# A nanobody against ribosomal protein uL18

The starting design is a nanobody that rests its CDR2 and CDR3 loops against helices and an adjoining loop of uL18, a large ribosomal subunit protein from Mycoplasmoidaceae.

Target sequence: MKRINFSRAKQRALRAKRLHVKIRNLQLAANKPVLVITKTNAHIWAQLICYNKNITLASSSSVQLDLQNGNKDNARLVGVDIAKKALAQGFKQVIFNKNGAKYHGRIKALADAAREAGLEF

Starting nanobody: QVQLVESGGGLVQAGDSLRLSCAASGRTISDYNMAWFRQAPGKEREFVAAIISIVDRAYYADSVRGRFTISKDNAKNTVNLRMNSLKSEDTAIYYCAAVGPYDFRGLRRPEGYDYWGQGTQVTVSS

The predicted pose of the binder on its target:
Amino acid sequence: MKRINFSRAKQRALRAKRLHVKIRNLQLAANKPVLVITKTNAHIWAQLICYNKNITLASSSSVQLDLQNGNKDNARLVGVDIAKKALAQGFKQVIFNKNGAKYHGRIKALADAAREAGLEF
Amino acid sequence: QVQLVESGGGLVQAGDSLRLSCAASGRTISDYNMAWFRQAPGKEREFVAAIISIVDRAYYADSVRGRFTISKDNAKNTVNLRMNSLKSEDTAIYYCAAVGPYDFRGLRRPEGYDYWGQGTQVTVSS
Repeated sequence: MKRINFSRAKQRALRAKRLHVKIRNLQLAANKPVLVITKTNAHIWAQLICYNKNITLASSSSVQLDLQNGNKDNARLVGVDIAKKALAQGFKQVIFNKNGAKYHGRIKALADAAREAGLEF
Repeated sequence: QVQLVESGGGLVQAGDSLRLSCAASGRTISDYNMAWFRQAPGKEREFVAAIISIVDRAYYADSVRGRFTISKDNAKNTVNLRMNSLKSEDTAIYYCAAVGPYDFRGLRRPEGYDYWGQGTQVTVSS
């Protein structure tokens, strides 16, 4: 019988899946939208999602803001933009989902700026 | 309400330096996102430089990087554009633009800015 080796990418995917299920259940119980963060080496995206209604309430990204990349400073700008869009729709309290990534660097920069702009999570 | 007035334009020779100033009134602009755009004859208004207040960072178009410097003078409530090593391609009307600190919605597009000056002509002869 051959041993099965998991890649680092597969292990990240499994961790992200377990976190997604947990956050969806918390969102359903708390009736709050979820702020979902996705990043690549090149850019960073934020989406505000309501799983109760299966809709995206707002989105922002370093691409949408016409920024050259998704570095820490540009991630802060994405954080301000998504926070402003959420607040404009009356959503102040959200559930934060970093999609399995660690809370540091660009994701932390985005989240800190979103909190400074008035989001609570 | 913010009102913006540019000054410092003129006719210069290629290789010269020039300093544009944008005076703001009606509000203190220290937290505003400030930008310079330019429009050459027959072309659309294009991004030159910006200071984005929440990150305290300057951004430049590739065509001016290393030659132009944007800065704020909060005491005078102005934003300035120092233009070095001017080229004939820099000939344009230069516009100052502004948007509130939490109204940032894009860096390089004119639609991202709410307040505009009347413009100042810069002409670079070879």

Numbering runs sequentially along each chain, without an antibody scheme. In CDR2, Ile52, Ile54 and Val55 gather around the target's Leu77, while Arg57 pairs with target Asp73 and Tyr59 hydrogen-bonds to target Asn74. CDR3 meets the target's Leu65, Asp66, Leu67, Leu77, Lys84 and Ala117.

Every structure and outcome here is a prediction, with no measured affinity behind it. Each trial makes its swaps in the baseline, the best nanobody so far.

## Along CDR3

What happens on changing arginine 109 to asparagine, where the arginine grazes target Gln64 and Asp66? The swap is expected to reduce affinity and is dropped. The variant cannot be placed reliably, perhaps because it lacks a long, positive side chain near the acidic Asp66.

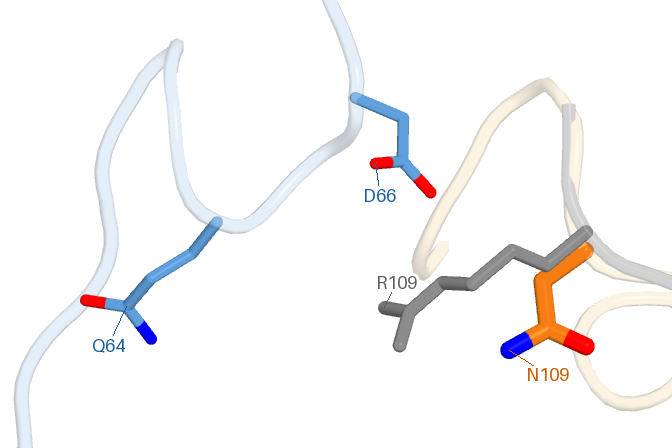
Arginine 109 to asparagine near Gln64 and Asp66, with the old side chain gray, the new one orange and target residues blue. Each close-up shows one of several predicted models, with close polar atoms joined by dashes; the description keeps to bonds found in a majority of the models.

How does proline 101 to arginine fare, given that the proline only brushes target Val80? It is a predicted gain and joins the baseline. Arg101 makes no lasting contact with the target, so the contacts leave the improvement unexplained.

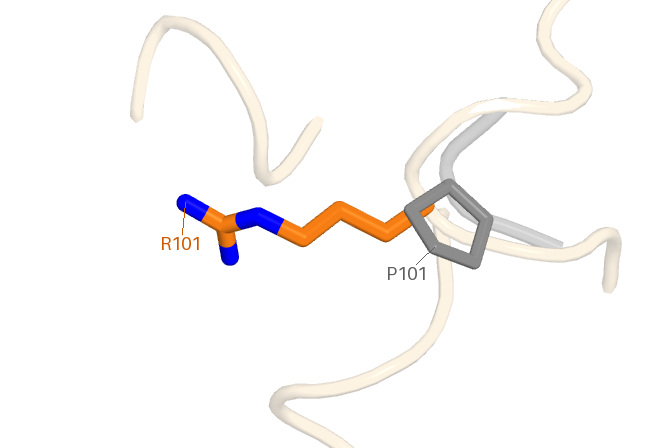
Proline 101 to arginine, with no target residue near enough to draw.

Phe104 nestles against target Leu65 and Leu77, so what comes of phenylalanine 104 to tyrosine? The result is a large predicted loss, and phenylalanine stays. No dependable binding arrangement emerges. Tyrosine adds only a hydroxyl, but a snug spot between leucines probably offers it neither room nor a hydrogen-bond partner.

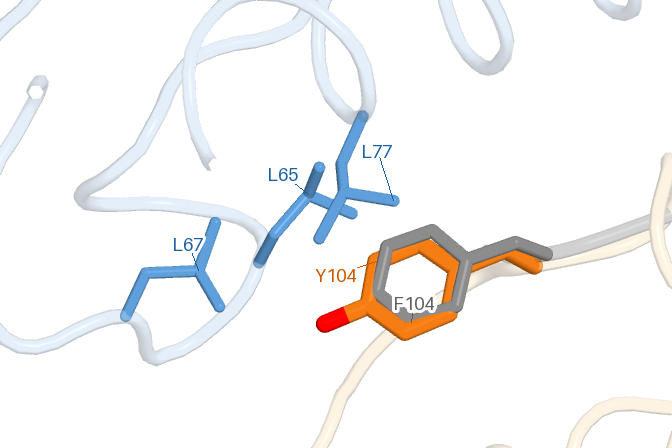
Phenylalanine 104 to tyrosine beside target Leu65, Leu67 and Leu77.

## Around the target's Leu67, Asp73 and Leu77

What about isoleucine 54 to valine, at a CDR2 position that leans on target Leu77 and Val80? This variant is expected to be a much weaker binder and is set aside. Its placement is uncertain. Valine is one carbon smaller and may fall short of that hydrophobic surface.

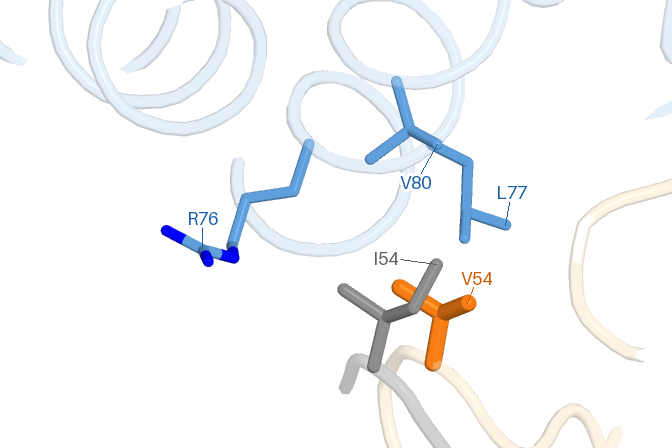
Isoleucine 54 to valine near target Arg76, Leu77 and Val80.

Leu107 in CDR3 rests on target Leu67 and shares a backbone hydrogen bond with target Leu65. What does leucine 107 to arginine do? It is computed to be strongly unfavorable, so leucine remains. The modelled complex becomes unreliable, plausibly because a charged side chain suits Leu67 poorly and unsettles the neighboring backbone pairing.

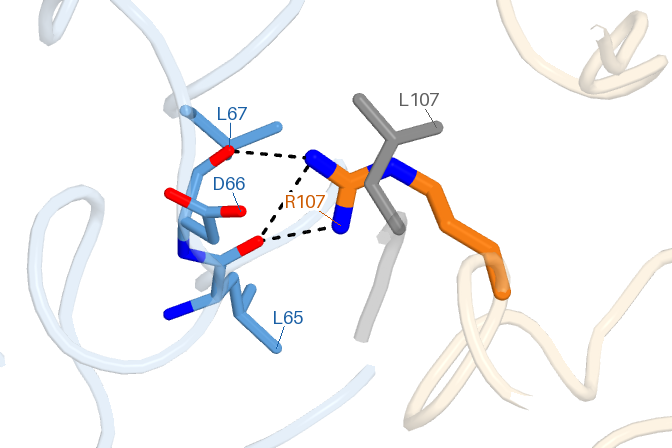
Leucine 107 to arginine alongside target Leu65, Asp66 and Leu67.

And arginine 57 to valine, where the arginine lies against target Asp73 and forms a salt bridge with it? Affinity is expected to fall sharply, and the baseline stands. The variant has no clear position on the target. Short and uncharged, valine cannot make the salt bridge, which is the likely cost.

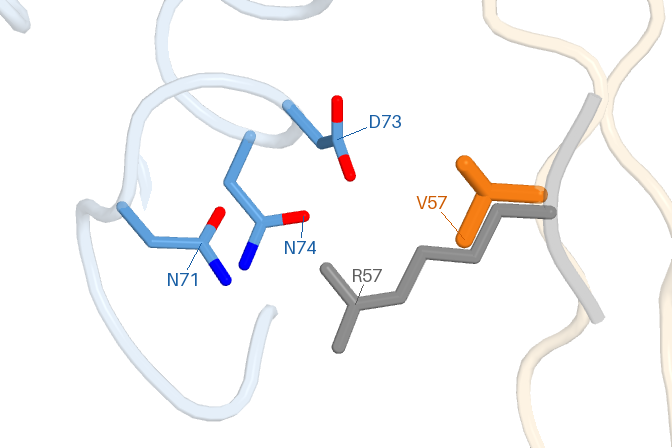
Arginine 57 to valine near target Asn71, Asp73 and Asn74.

Val55 sits against target Asp73, Arg76 and Leu77. How does valine 55 to isoleucine turn out? A large predicted loss rules it out, and no trustworthy arrangement is found. Valine may already fill the space against this helix, so that even one more carbon crowds it.

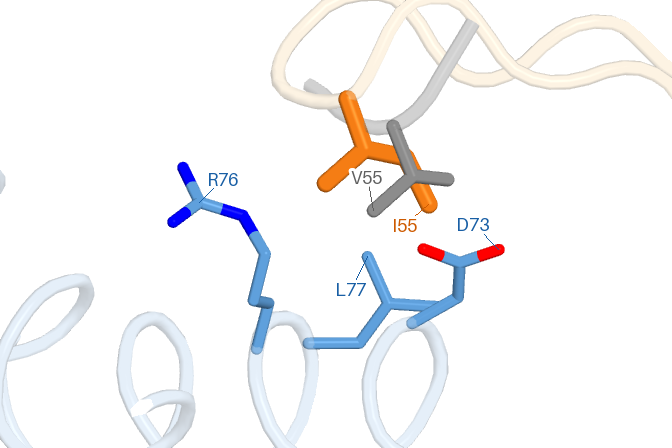
Valine 55 to isoleucine against target Asp73, Arg76 and Leu77.

## The helical face and its borders

What follows from combining tyrosine 102 to leucine with aspartate 103 to tryptophan? In the baseline, Tyr102 skims target Val80 and Lys84, and Asp103 forms a salt bridge with Lys84. The pair is expected to enhance affinity, and both swaps are kept.

Leu102 now rests on target Glu116 and Trp103 on Lys84, while the nanobody's Arg101 gains a salt bridge to Glu116. Lysine has a long hydrocarbon stem that an aromatic ring can cover, which may offset the lost charge pair. Neither swap can be credited alone.

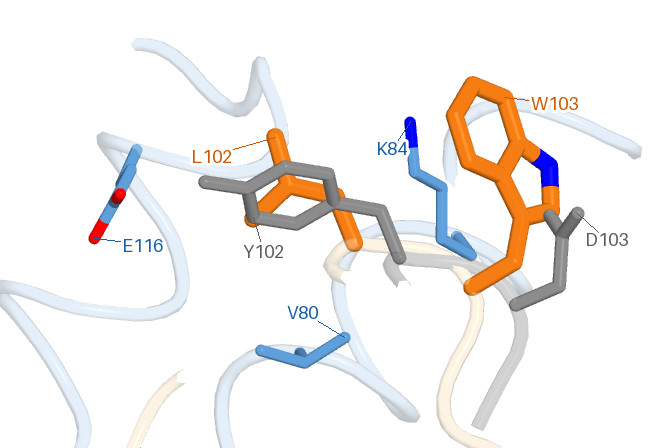
Tyrosine 102 to leucine and aspartate 103 to tryptophan, with target Val80, Lys84 and Glu116.

Ile52 in CDR2 now has only light contact with target Leu77. What is the effect of isoleucine 52 to lysine? The computed effect is highly unfavorable, and isoleucine is retained. The variant finds no convincing fit. Even a light contact may belong to a hydrophobic cluster where a charge is costly to bury.

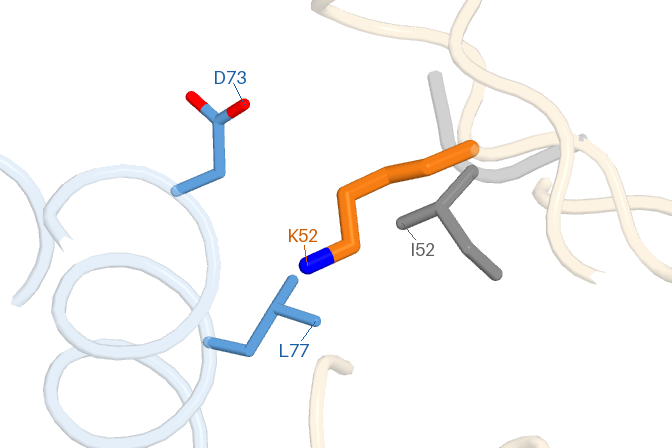
Isoleucine 52 to lysine, overlaid on the earlier design's pose, near target Asp73 and Leu77.

What if leucine 102 to glycine accompanies phenylalanine 104 to tryptophan, when Leu102 contacts target Glu116 and Phe104 contacts target Leu65 and Leu77? Together they are expected to reduce affinity greatly, and neither is adopted. The complex is poorly defined. Glycine may loosen the loop and tryptophan may be too bulky, but their effects cannot be separated.

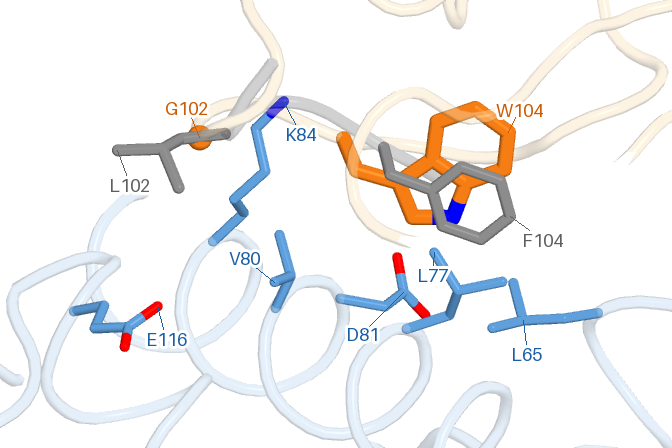
Leucine 102 to glycine and phenylalanine 104 to tryptophan, with target Leu65, Leu77, Lys84 and Glu116 among the residues drawn.

Arg105 just reaches target Leu65 and Asp81, so how does arginine 105 to methionine compare? It gives a far weaker predicted binder, with no settled placement, and is discarded. Such faint contacts hardly explain the drop, though attraction to Asp81 or support for the loop's shape could matter.

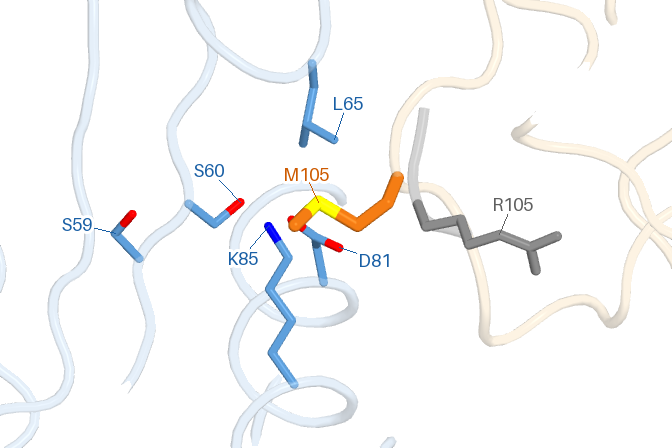
Arginine 105 to methionine, overlaid on the earlier design's pose, near target Leu65, Asp81 and Lys85.

What results from phenylalanine 104 to aspartate together with arginine 109 to asparagine? Phe104 still lies on target Leu65 and Leu77, and Arg109 by now has a salt bridge to target Asp66. The predicted loss is large, and the baseline holds. No credible arrangement appears. Putting a charge between leucines and removing a salt bridge could both hurt. The asparagine swap is computed to be unfavorable alone, but on an earlier baseline, so the shares are unclear.

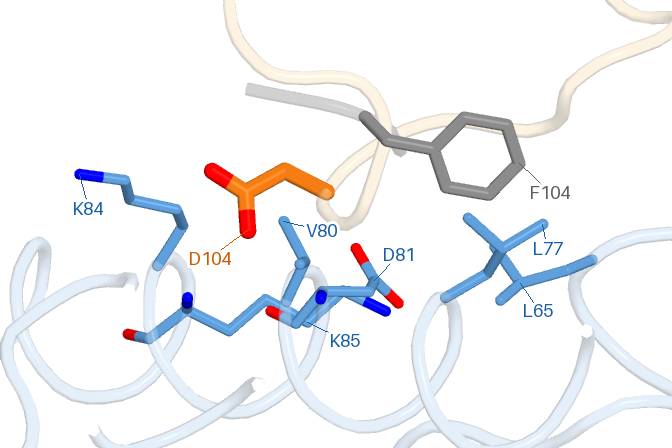
Phenylalanine 104 to aspartate, overlaid on the earlier design's pose, near target Leu65, Leu77 and Asp81.

## Opposite the target's Asp73

How does arginine 57 to glycine fare, with Arg57 still salt-bridged to target Asp73? It is computed to be very unfavorable and is not kept. The nanobody's position becomes uncertain. Glycine gives up both the charge and the side-chain contact, probably repeating valine's problem.

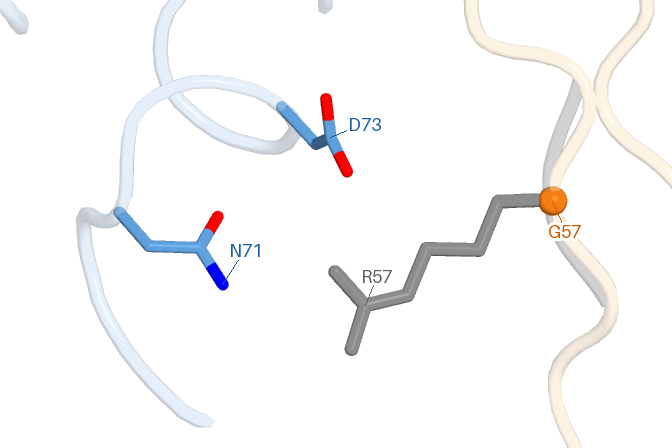
Arginine 57 to glycine, overlaid on the earlier design's pose, near target Asn71 and Asp73.

And arginine 57 to histidine, at that same salt bridge? Affinity is expected to drop steeply, so arginine stays. His57 only grazes target Asp73. Histidine is shorter and mostly uncharged at neutral pH, and all three replacements suggest that this position needs reach and a positive charge.

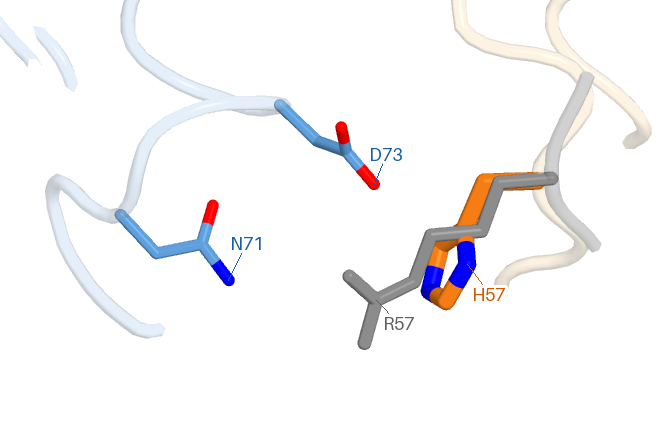
Arginine 57 to histidine beside target Asn71 and Asp73.

## CDR3 at the target's Asp66 loop and Lys84

Arg108 rests on target Asp66 and hydrogen-bonds to its backbone. What does arginine 108 to lysine bring? The variant is expected to be a stronger binder and becomes the baseline. Lys108 keeps the contact with Asp66 without that hydrogen bond, and the nanobody's Leu107 regains its backbone bond to target Leu65. The slimmer side chain may let the two backbones settle together while preserving the charge.

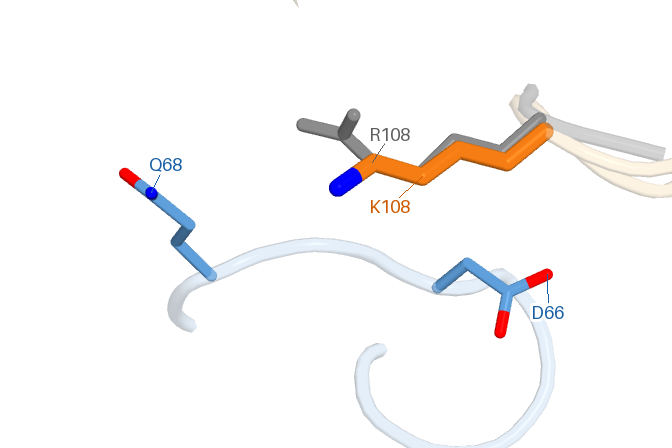
Arginine 108 to lysine near target Asp66 and Gln68.

What comes of glycine 106 to arginine, where the glycine lightly touches target Leu65? A large predicted loss keeps glycine in place. The variant cannot be positioned with any certainty. There may be no room for a side chain, or the loop may need a bend that glycine adopts most easily.

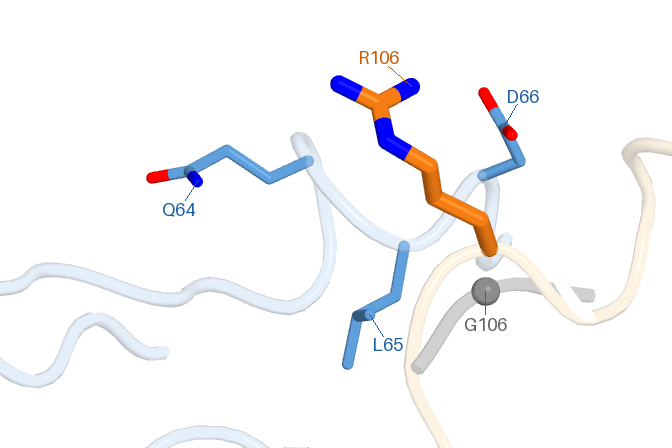
Glycine 106 to arginine, overlaid on the earlier design's pose, near target Gln64, Leu65 and Asp66.

Trp103 lies along target Lys84, so what happens with tryptophan 103 to threonine? The swap is expected to reduce affinity substantially and is rejected. Thr103 holds no consistent target contact. It offers neither tryptophan's broad surface nor the original aspartate's charge, so it probably has little means of engaging the lysine.

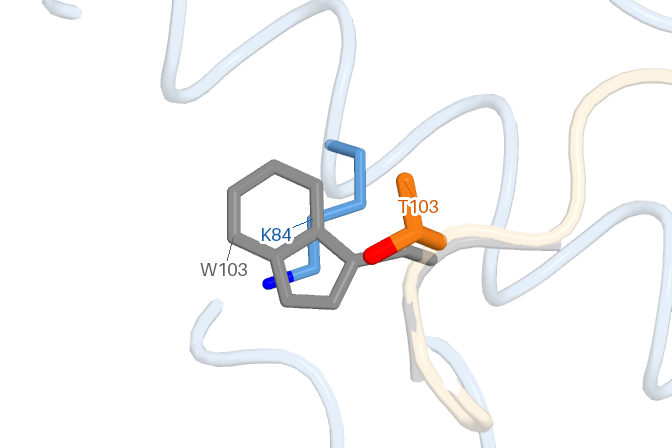
Tryptophan 103 to threonine beside target Lys84.

## The resulting nanobody and what uL18 asks of it

The best design carries proline 101 to arginine, tyrosine 102 to leucine, aspartate 103 to tryptophan and arginine 108 to lysine. It is expected to be a much stronger binder than the start, with moderate confidence in its modelled interface.

Its sequence: QVQLVESGGGLVQAGDSLRLSCAASGRTISDYNMAWFRQAPGKEREFVAAIISIVDRAYYADSVRGRFTISKDNAKNTVNLRMNSLKSEDTAIYYCAAVGRLWFRGLKRPEGYDYWGQGTQVTVSS

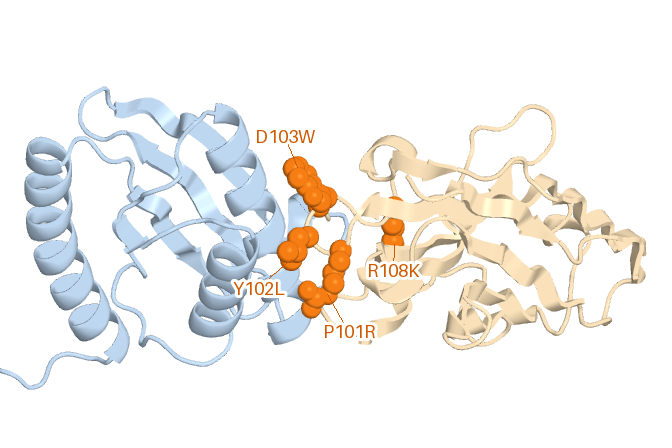
The whole final complex, with the target pale blue, the nanobody pale orange and side chains that differ from the start as orange spheres.

The predictions favor a closely fitted hydrophobic center. The nanobody's Ile52, Val55 and Phe104 cover target Leu77, Phe104 also meets target Leu65, and Leu107 lies on target Leu67 while pairing backbones with Leu65. Isoleucine is also preferred at nanobody position 54, although it is not among the final design's main contacts.

Around that center, they favor positive side chains facing the target's acidic residues: Arg57 at Asp73, Arg101 at Glu116, and Lys108 and Arg109 at Asp66. Leu102 and the broad ring of Trp103 extend the contact over target Glu116 and Lys84. The nanobody's Tyr59 keeps its hydrogen bond to target Asn74, though no swap tests it.

The predictions argue against charges in the hydrophobic center, even small size changes at nanobody positions 54 and 55, an added hydroxyl at 104, a small polar residue at 103, a bulky one at 106, and neutral replacements for the arginines at 57, 105 and 109.